Scientist: The target is a lipoprotein from Pseudomonadota, or possibly one domain of it. Its sequence is: MKKITKILIVTVSLMASCSSMADWKPYKTVTLEGHLNTIPGGRVFTETTVASGVYRFRIDPDSVGIDYAAGQAGNTRSKSAALMVYDRTSTADKTAAVSYYGLNGDGLQASAIIHAFPQTGGFGLYLQDWQRTDNSGTVNVIIEKWQD

The starting design is a 71-residue minibinder: MTLEELKKAVNEKLAEVEDDNLPDIFAEAFFLIFQFFKDRGLNAPPEVFKVKGKKPYNISDKIEKAYESLQ

Backbone model:
């Protein structure tokens, strides 16, 4: 009887201690398509009303990758993307602050970008290549928000 | 393309910015800069891809300083 009561008390204490941890929570996963999201000529994936907070952008390592070489045998697919973050006013001044970052998900050089929006902001995600029409495949960008 | 032609093309592209096309226009303007440096075997420094302020956006001095610093 005494041993069972002690085990139960310890278990409850441990569970209560774990409940307060801050963490990265899922926000969105964006799929970029080699044919559609390559600049110039394609479209930037955009979100224009991003709430204030701290966000992490990274390439999903399980992405298929983009084939920029029209499916030629032996080609390595790219798991890279461009991230643009920006603030702008929707009012008369057209004030902007815009920054570009490279996201790399290839091998040992995989990277993440952490950006803090102090107020409502936006981001764009895209691919870069001169010849868009023969591109195929996808890259997934994982976006997470820091939650206290 | 010459440096002067790059500066003109970039600023003309940035003049097209509106509320509904900002990411697309900046992506194309930045691609012009990226490609100009890449064609010459150079890496454009990050500063050239940071733009702050009101329209009209003019980054000619940033482009020129970046290019000249790598000569």
């Amino acid at each position: 009887m005494k041993k069972i009561t002690k085990i139960l008390i310890v278990t409850v204490s441990l569970m209560a201690s774990c409940s307060s941890m801050a963490d990265w929570k899922p926000y969105k996963t964006v799929t970029l398509e080699g044919h559609l999201n390559t600049i110039p000529g394609g479209r930037v994936f955009t979100e224009t009303t991003v709430a204030s907070g701290v966000y992490r952008f990274r390439i999903d390592p399980d992405s298929v990758g983009i084939d920029y070489a029209a499916g030629q045998a032996g080609n390595t697919r790219s798991k890279s993307a461009a991230l643009m973050v920006y603030d702008r006013t929707s009012t008369a001044d057209k004030t902007a602050a815009v920054s570009y970052y490279g996201l790399n998900g290839d091998g040992l050089q995989a990277s993440a970008i952490i950006h803090a929006f102090p107020q409502t902001g936006g981001f764009g995600l895209y691919l870069q290549d001169w010849q868009r029409t023969d591109n195929s495949g996808t890259v997934n960008v994982i976006i997470e928000k820091w939650q206290d | 393309m010459t440096l002067e032609e790059l500066k003109k093309a970039v600023n003309e592209k940035l003049a097209e910015v509106e509320d509904d096309n900002l990411p697309d226009i900046f992506a194309e303007a930045f691609f012009l800069i990226f490609q100009f440096f890449k064609d010459r075997g150079l890496n454009a420094p990050p500063e050239v891809f940071k733009v702050k302020g009101k329209k009209p956006y003019n980054i000619s001095d940033k482009i020129e300083k970046a290019y000249e610093s790598l000569q």

Where does it sit on the target?

Colleague: On a face of beta strands bearing the target's Met84, Tyr86, Val98, Tyr100 and Tyr126, bordered by loops with Ile39, Pro40 and Trp130. The binder lays its second helix across this surface and pairs a strand with the target's Ala96 and Val98. All structures and changes in binding here come from computer prediction, with nothing measured in a lab. Each variant is compared with the reference, the best design so far.

Scientist: What about aspartate in place of the binder's Glu18, a loop residue that forms a salt bridge with the target's Lys94?

Colleague: It ranks about level, so the reference stands. The shorter side chain makes no steady contact, suggesting the bridge itself is dispensable.

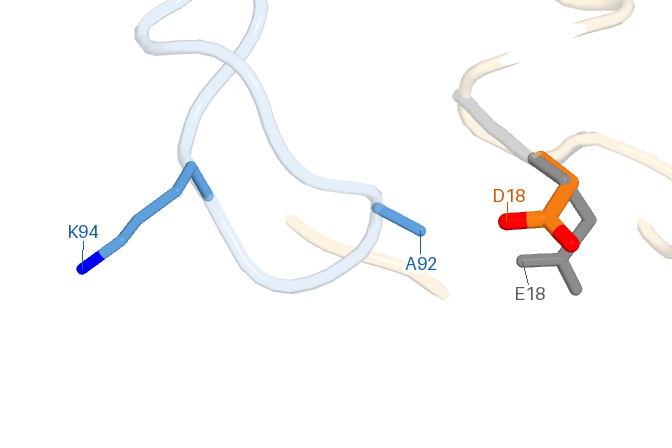
Aspartate in place of Glu18 near Ala92 and Lys94, with the old side chain gray, the new one orange and target residues blue. Throughout, dashed lines are the polar contacts of just the one model drawn; the description keeps to bonds found in a majority of the models.

Scientist: And isoleucine in place of both Glu28 and Phe31 in the helix? Glu28 grazes the target's Ile39, while Phe31 rests against its Pro40, Asp129 and Trp130.

Colleague: That ranks far lower, with no reliable binding position predicted. Isoleucine may not fill the ring's space between those loops, but the two swaps can't be separated.

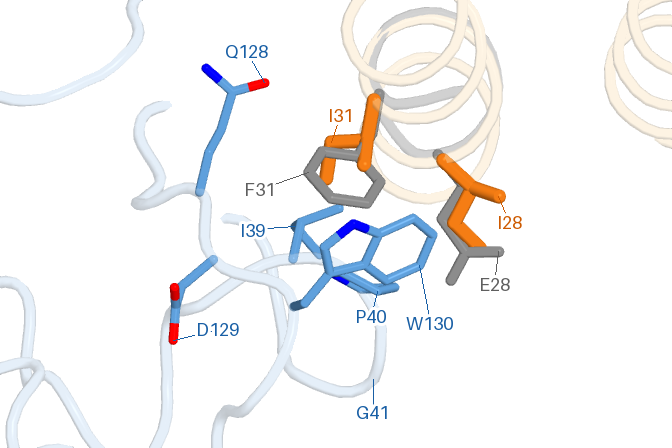
Isoleucine in place of Glu28 and Phe31, overlaid on the reference pose near the target's Pro40 and Trp130.

Scientist: Further helix swaps are valine in place of Phe26 and threonine in place of Phe30. Both rings contact the target's Met84 and Val98, and Phe30 also reaches Tyr100.

Colleague: The variant ranks lower, and its placement is uncertain. Two smaller side chains probably leave this hydrophobic patch poorly covered.

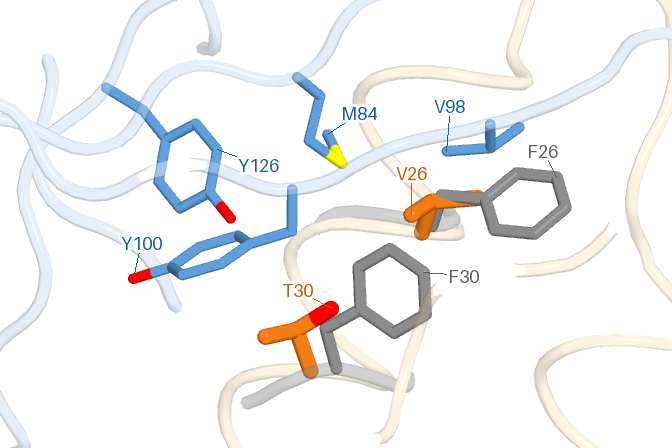
Valine in place of Phe26 and threonine in place of Phe30, by the target's Met84, Val98 and Tyr100.

Scientist: What does lysine in place of Phe49 do? That loop residue, just before the binder's strand, lies against the target's Tyr100.

Colleague: It ranks far higher and becomes the reference. Lys49 still lies against Tyr100 and adds a backbone hydrogen bond to it. The binder's Phe34 now meets Tyr100 too, and its Lys50 meets the target's Ser99. Longer strand pairing and a closer fit plausibly help, though why lysine encourages them is unclear.

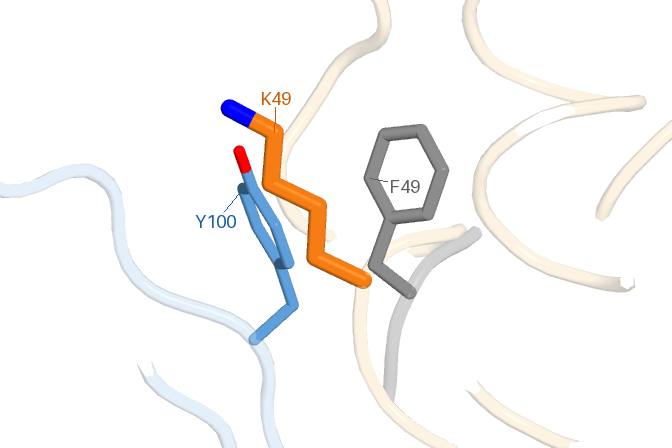
Lysine in place of Phe49, beside the target's Tyr100.

Scientist: How about valine in place of Asp24 and methionine in place of Phe34? In the helix, Asp24 brushes the target's Val44, and Phe34 has that Tyr100 contact.

Colleague: Together they rank far lower. Both new residues touch the same partners, but the binder's Lys55 and Tyr57 lose their hydrogen bonds to the target's Lys94. Either swap might alter the seating enough to loosen that end.

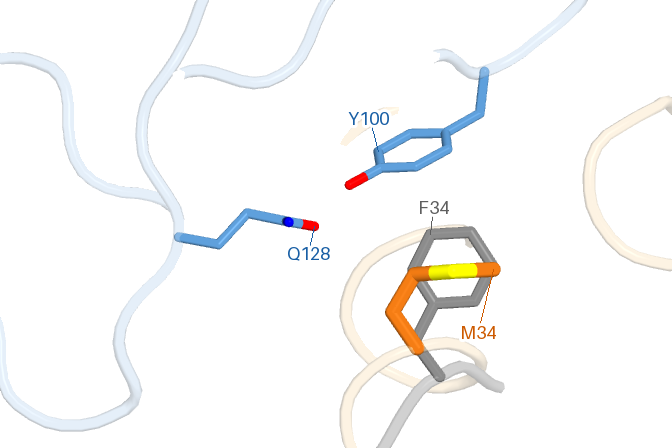
Methionine in place of Phe34, near the target's Tyr100 and Gln128.

Scientist: Take phenylalanine in place of Glu28, which hardly reaches the target's Ile39, with isoleucine in place of Val51, whose backbone pairs with the target's Val98.

Colleague: This ranks higher, and both swaps enter the reference. Phe28 settles against the target's Pro40 and Trp130, and Ile51 keeps the pairing. The binder's Leu32 also reaches Trp130 and its Ala27 reaches Met84, while its Lys52 comes near the like-charged Arg88. An aromatic ring suits proline and tryptophan surfaces, but neither swap can be credited alone.

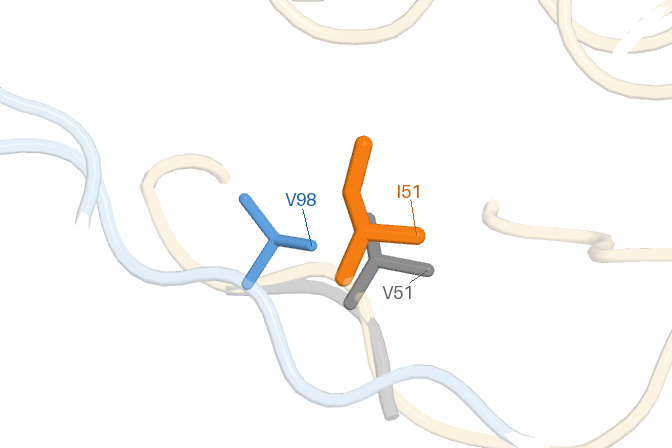
Isoleucine in place of Val51, next to the target's Val98.

Scientist: Suppose glutamine goes in place of Phe34 and phenylalanine in place of Lys49. Both current residues touch the target's Tyr100, Lys49 also through its backbone.

Colleague: The ranking is far lower. Gln34 hydrogen-bonds to the target's Tyr100 and Gln128, and Phe49 keeps the backbone bond, so that bond doesn't require lysine. The binder's Ala27 and Lys50 lose contact with Met84 and Ser99. The new polar bonds apparently don't compensate for the altered packing.

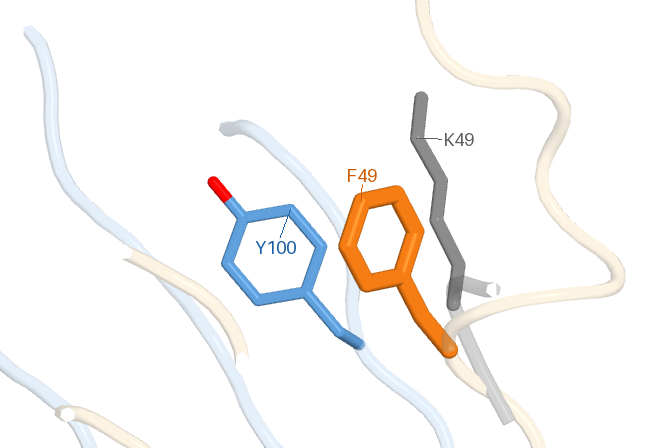
Phenylalanine in place of Lys49, beside the target's Tyr100.

Scientist: What if glutamine in place of Phe34, the ring against the target's Tyr100, comes with serine in place of Lys52? That strand lysine touches the target's Ala97 and sits near its Arg88.

Colleague: It ranks far lower, without a dependable pose. Both variants with Gln34 fare badly, which casts suspicion on losing the ring, though each has another swap.

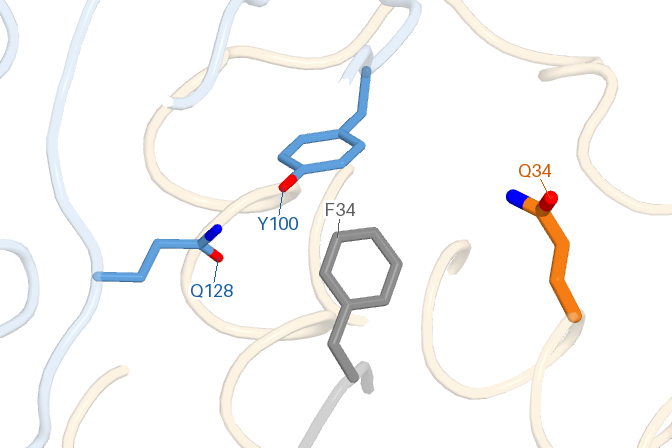
Glutamine in place of Phe34, overlaid on the reference pose near the target's Tyr100 and Gln128.

Scientist: And isoleucine in place of Pro23 with histidine in place of Phe34? The helix proline nestles against the target's Val44, Thr46 and Tyr86, and Phe34 against its Tyr100.

Colleague: That pair ranks far lower, and no clear placement emerges. Isoleucine may fit proline's compact niche poorly, or histidine may be too polar beside Tyr100.

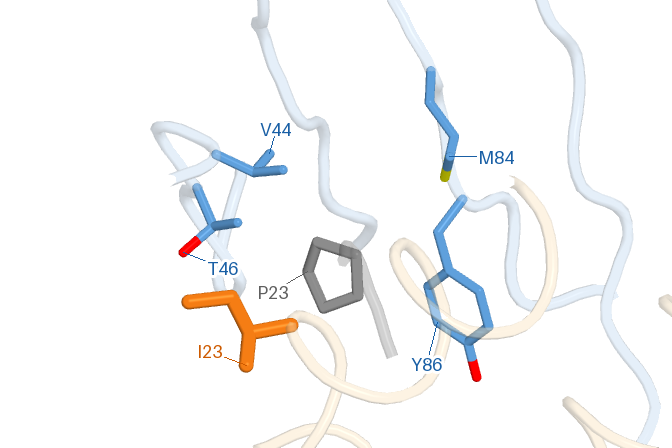
Isoleucine in place of Pro23, among the target's Val44, Thr46 and Tyr86.

Scientist: What happens with glutamate in place of Asp19, a loop residue now resting on the target's Thr91?

Colleague: It ranks far lower, despite the unchanged charge. Glu19 only skims the target's Lys94. The binder's Phe31 gains Ile39, but its Pro23 and Asp24 lose Val44, and its Phe26 loses Ala96. Perhaps the shorter aspartate helps position the start of the helix.

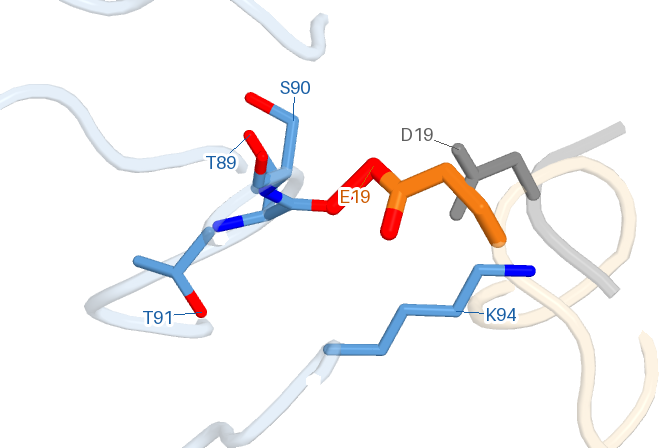
Glutamate in place of Asp19, near the target's Thr91 and Lys94.

Scientist: Consider histidine in place of Ala27 and tryptophan in place of Tyr57. The helix alanine meets the target's Ile39, Met84 and Tyr126. The loop tyrosine touches its Ala96 and hydrogen-bonds to its Lys94 backbone.

Colleague: They rank far lower. His27 adds a Val44 contact, but the binder's Pro23 and Asp24 lose theirs, and its Phe31 leaves Asp129. Trp57 keeps Ala96 without the hydrogen bond. Crowding under the helix, the missing hydroxyl, or both could be responsible.

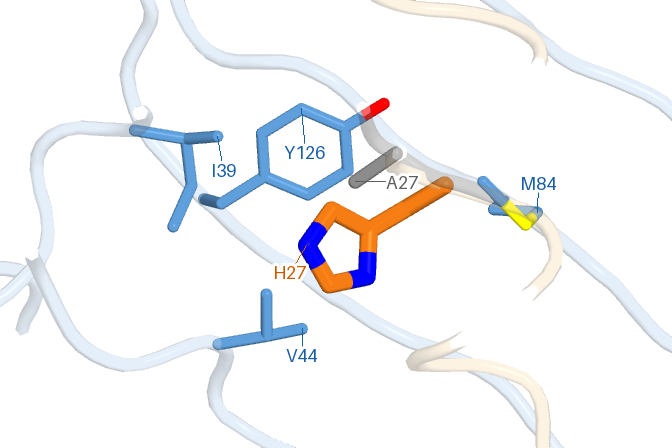
Histidine in place of Ala27, among the target's Ile39, Val44, Met84 and Tyr126.

Scientist: What about serine in place of Pro23 and glutamate in place of Lys49? These contact the target's Val44, Thr46 and Tyr86, and its Tyr100, respectively.

Colleague: The variant ranks far lower, with no trustworthy pose. Serine offers less nonpolar surface and glutamate reverses a charge, so either might disrupt the fit.

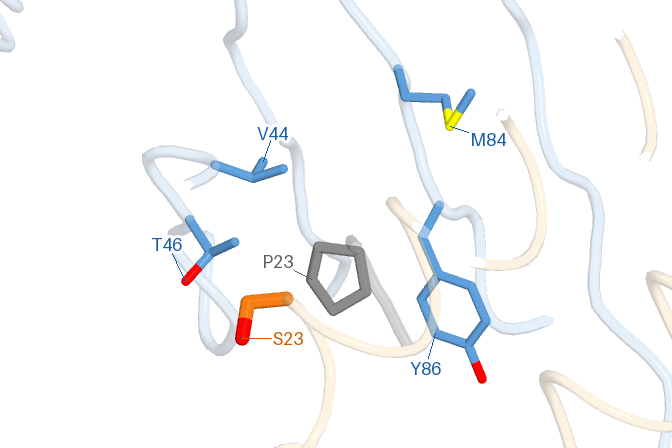
Serine in place of Pro23, by the target's Val44, Thr46 and Tyr86.

Scientist: And lysine in place of Asp24 with alanine in place of Lys54? Asp24 now hydrogen-bonds to the target's Val44 backbone, while Lys54, on the strand, lightly touches its Asp93, Lys94 and Thr95.

Colleague: Far lower in rank, and the binder's position is unresolved. Lysine can't accept a hydrogen bond as aspartate does, which may matter, but Ala54 could contribute too.

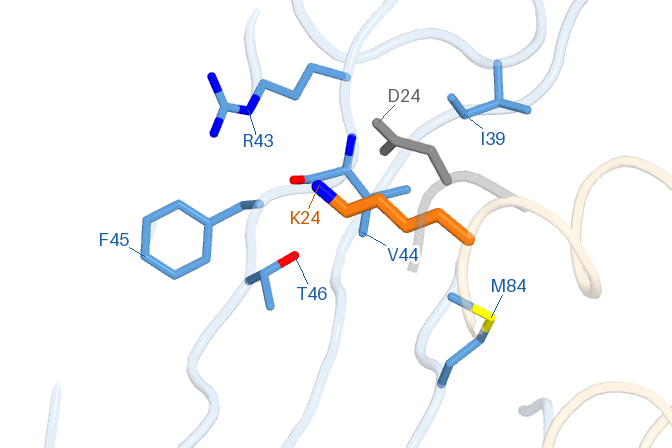
Lysine in place of Asp24, overlaid on the reference pose near the target's Arg43 and Val44.

Scientist: How does alanine in place of Pro23 fare with arginine in place of Lys55? Pro23 has its niche at the target's Val44, Thr46 and Tyr86. Lys55, in a loop, lies along the target's Lys94 and shares a backbone bond with it.

Colleague: It ranks far lower. Ala23 keeps only Val44, and Arg55 has no stable partner. The binder's Asp24 gains Arg43, but its Asp19 and Tyr57 slip off Thr91 and Ala96. Both regions seem to loosen, so the blame may be shared.

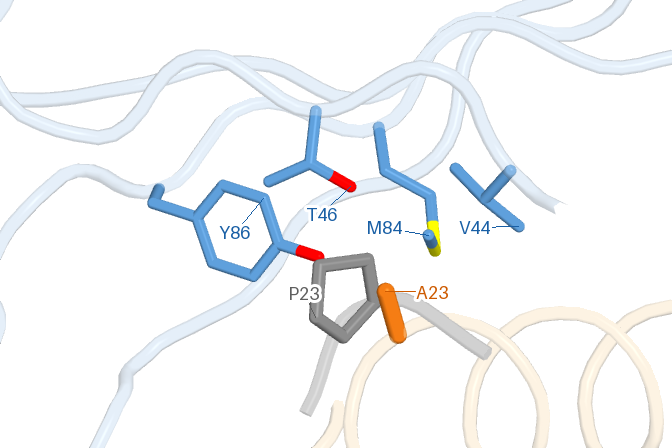
Alanine in place of Pro23, near the target's Val44, Thr46 and Tyr86.

Scientist: What about serine in place of Lys52 alone, the residue by the target's Ala97 and Arg88?

Colleague: The ranking is essentially unchanged, and the reference keeps lysine. Ser52 still touches Ala97 and removes the like-charge pairing, while the binder's Leu32 and Lys50 lose Trp130 and Ser99. This tolerance points to Gln34 as the trouble when those two swaps come together.

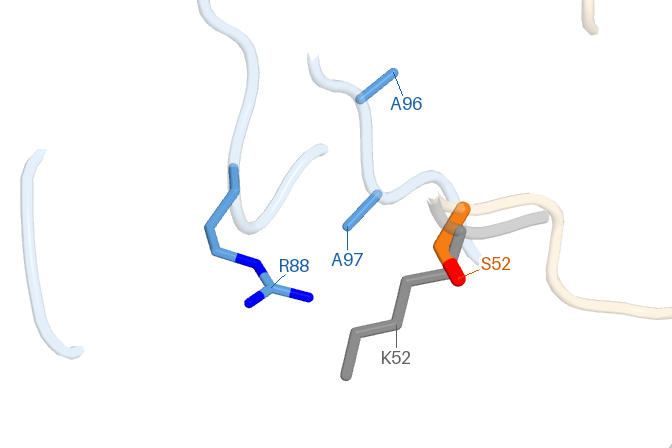
Serine in place of Lys52, near the target's Arg88 and Ala97.

Scientist: And valine in place of Leu22, a helix residue leaning on the target's Tyr86?

Colleague: That ranks lower. Val22 still reaches Tyr86, while the binder's Lys50 loses Ser99 and its Lys52 moves away from Arg88. Valine is shorter and less comfortable in helices, which may weaken the fit.

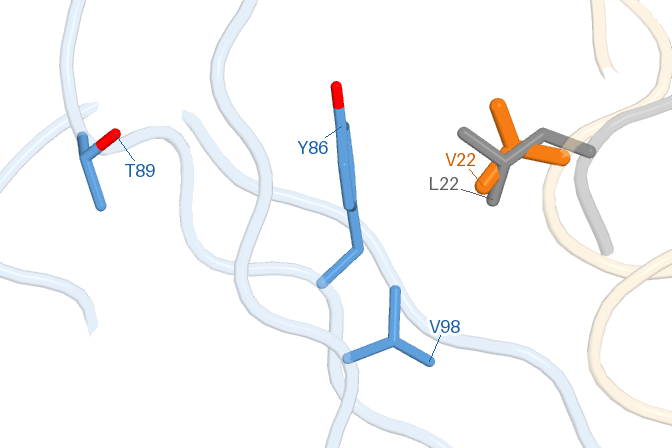
Valine in place of Leu22, beside the target's Tyr86.

Scientist: What does glutamate in place of Ile51 do, where the binder's backbone pairs with the target's Val98?

Colleague: It ranks far lower, and the prediction can't place it with confidence. Valine and isoleucine both work here, so the position probably needs a nonpolar, strand-favoring side chain, even though the contact is through the backbone.

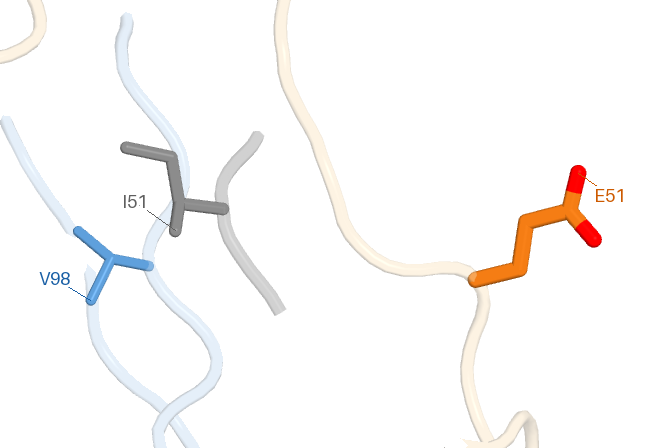
Glutamate in place of Ile51, overlaid on the reference pose by the target's Val98.

Scientist: Take valine in place of both Glu18 and Phe26. Glu18 bridges to the target's Lys94, and Phe26 now covers its Ala96 and Val98.

Colleague: The variant ranks far lower. The pose shifts, with Val26 touching the target's Met84 and Val98 and Val18 making no lasting contact. The binder's Lys54 gains Lys94, but its Lys55 loses the backbone bond there. Both variants with Val26 decline, hinting that the ring matters, though neither isolates it.

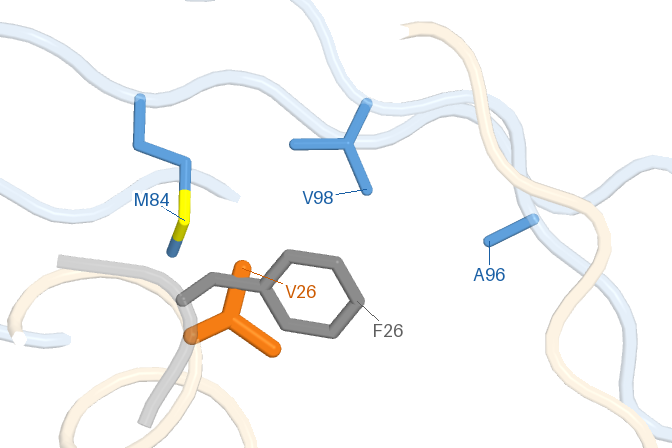
Valine in place of Phe26, near the target's Met84, Ala96 and Val98.

Scientist: And tyrosine in place of Glu18, the partner of the target's Lys94?

Colleague: It ranks lower, and Tyr18 finds no steady partner. Aspartate loses the bridge without penalty, so the contacts don't explain this. A negative charge or a smaller side chain may simply suit the loop.

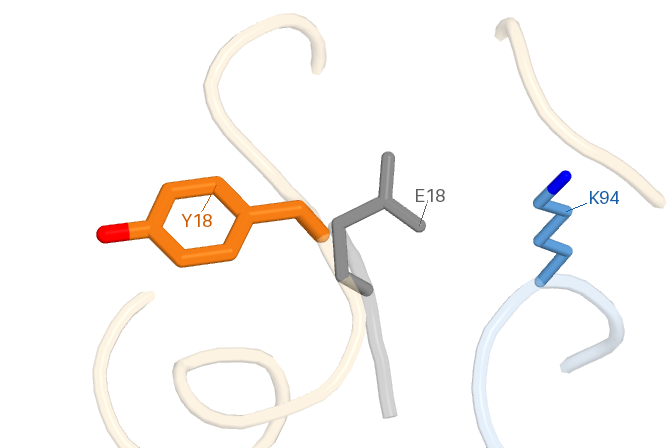
Tyrosine in place of Glu18, near the target's Lys94.

Scientist: Which design is best overall?

Colleague: The one with phenylalanine in place of Glu28, lysine in place of Phe49 and isoleucine in place of Val51. It ranks far higher than the start, and its predicted interface is confident. Its sequence is: MTLEELKKAVNEKLAEVEDDNLPDIFAFAFFLIFQFFKDRGLNAPPEVKKIKGKKPYNISDKIEKAYESLQ

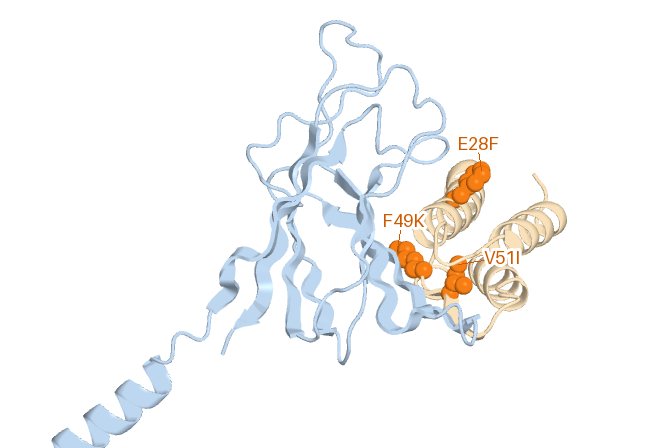
The final complex, with the target pale blue, the binder pale orange and the changed side chains as orange spheres.

Scientist: So what does this target want from a binder?

Colleague: The predictions favor a hydrophobic helix face beside a paired strand. On the helix, they favor phenylalanines at binder positions 26, 30 and 34 over the target's Val98 and Tyr100, and at 28 and 31 against its Pro40 and Trp130. Leu22, compact Pro23 and small Ala27 complete that face, with Asp24 bonding to the target's Val44 backbone. Much of this evidence comes from paired swaps, so individual roles are tentative.

Along the strand and its adjoining loops, they favor backbone pairing from the target's Tyr100 to its Lys94, with lysine at binder position 49, a branched nonpolar residue at 51, and Lys55 and Tyr57 retained. Position 52 tolerates serine, and 18 accepts either acidic residue. The swaps to avoid are those that lengthen Asp19, shorten Leu22 or put an acid at 51, and probably those that crowd position 27 or trade the helix's rings for smaller or polar side chains.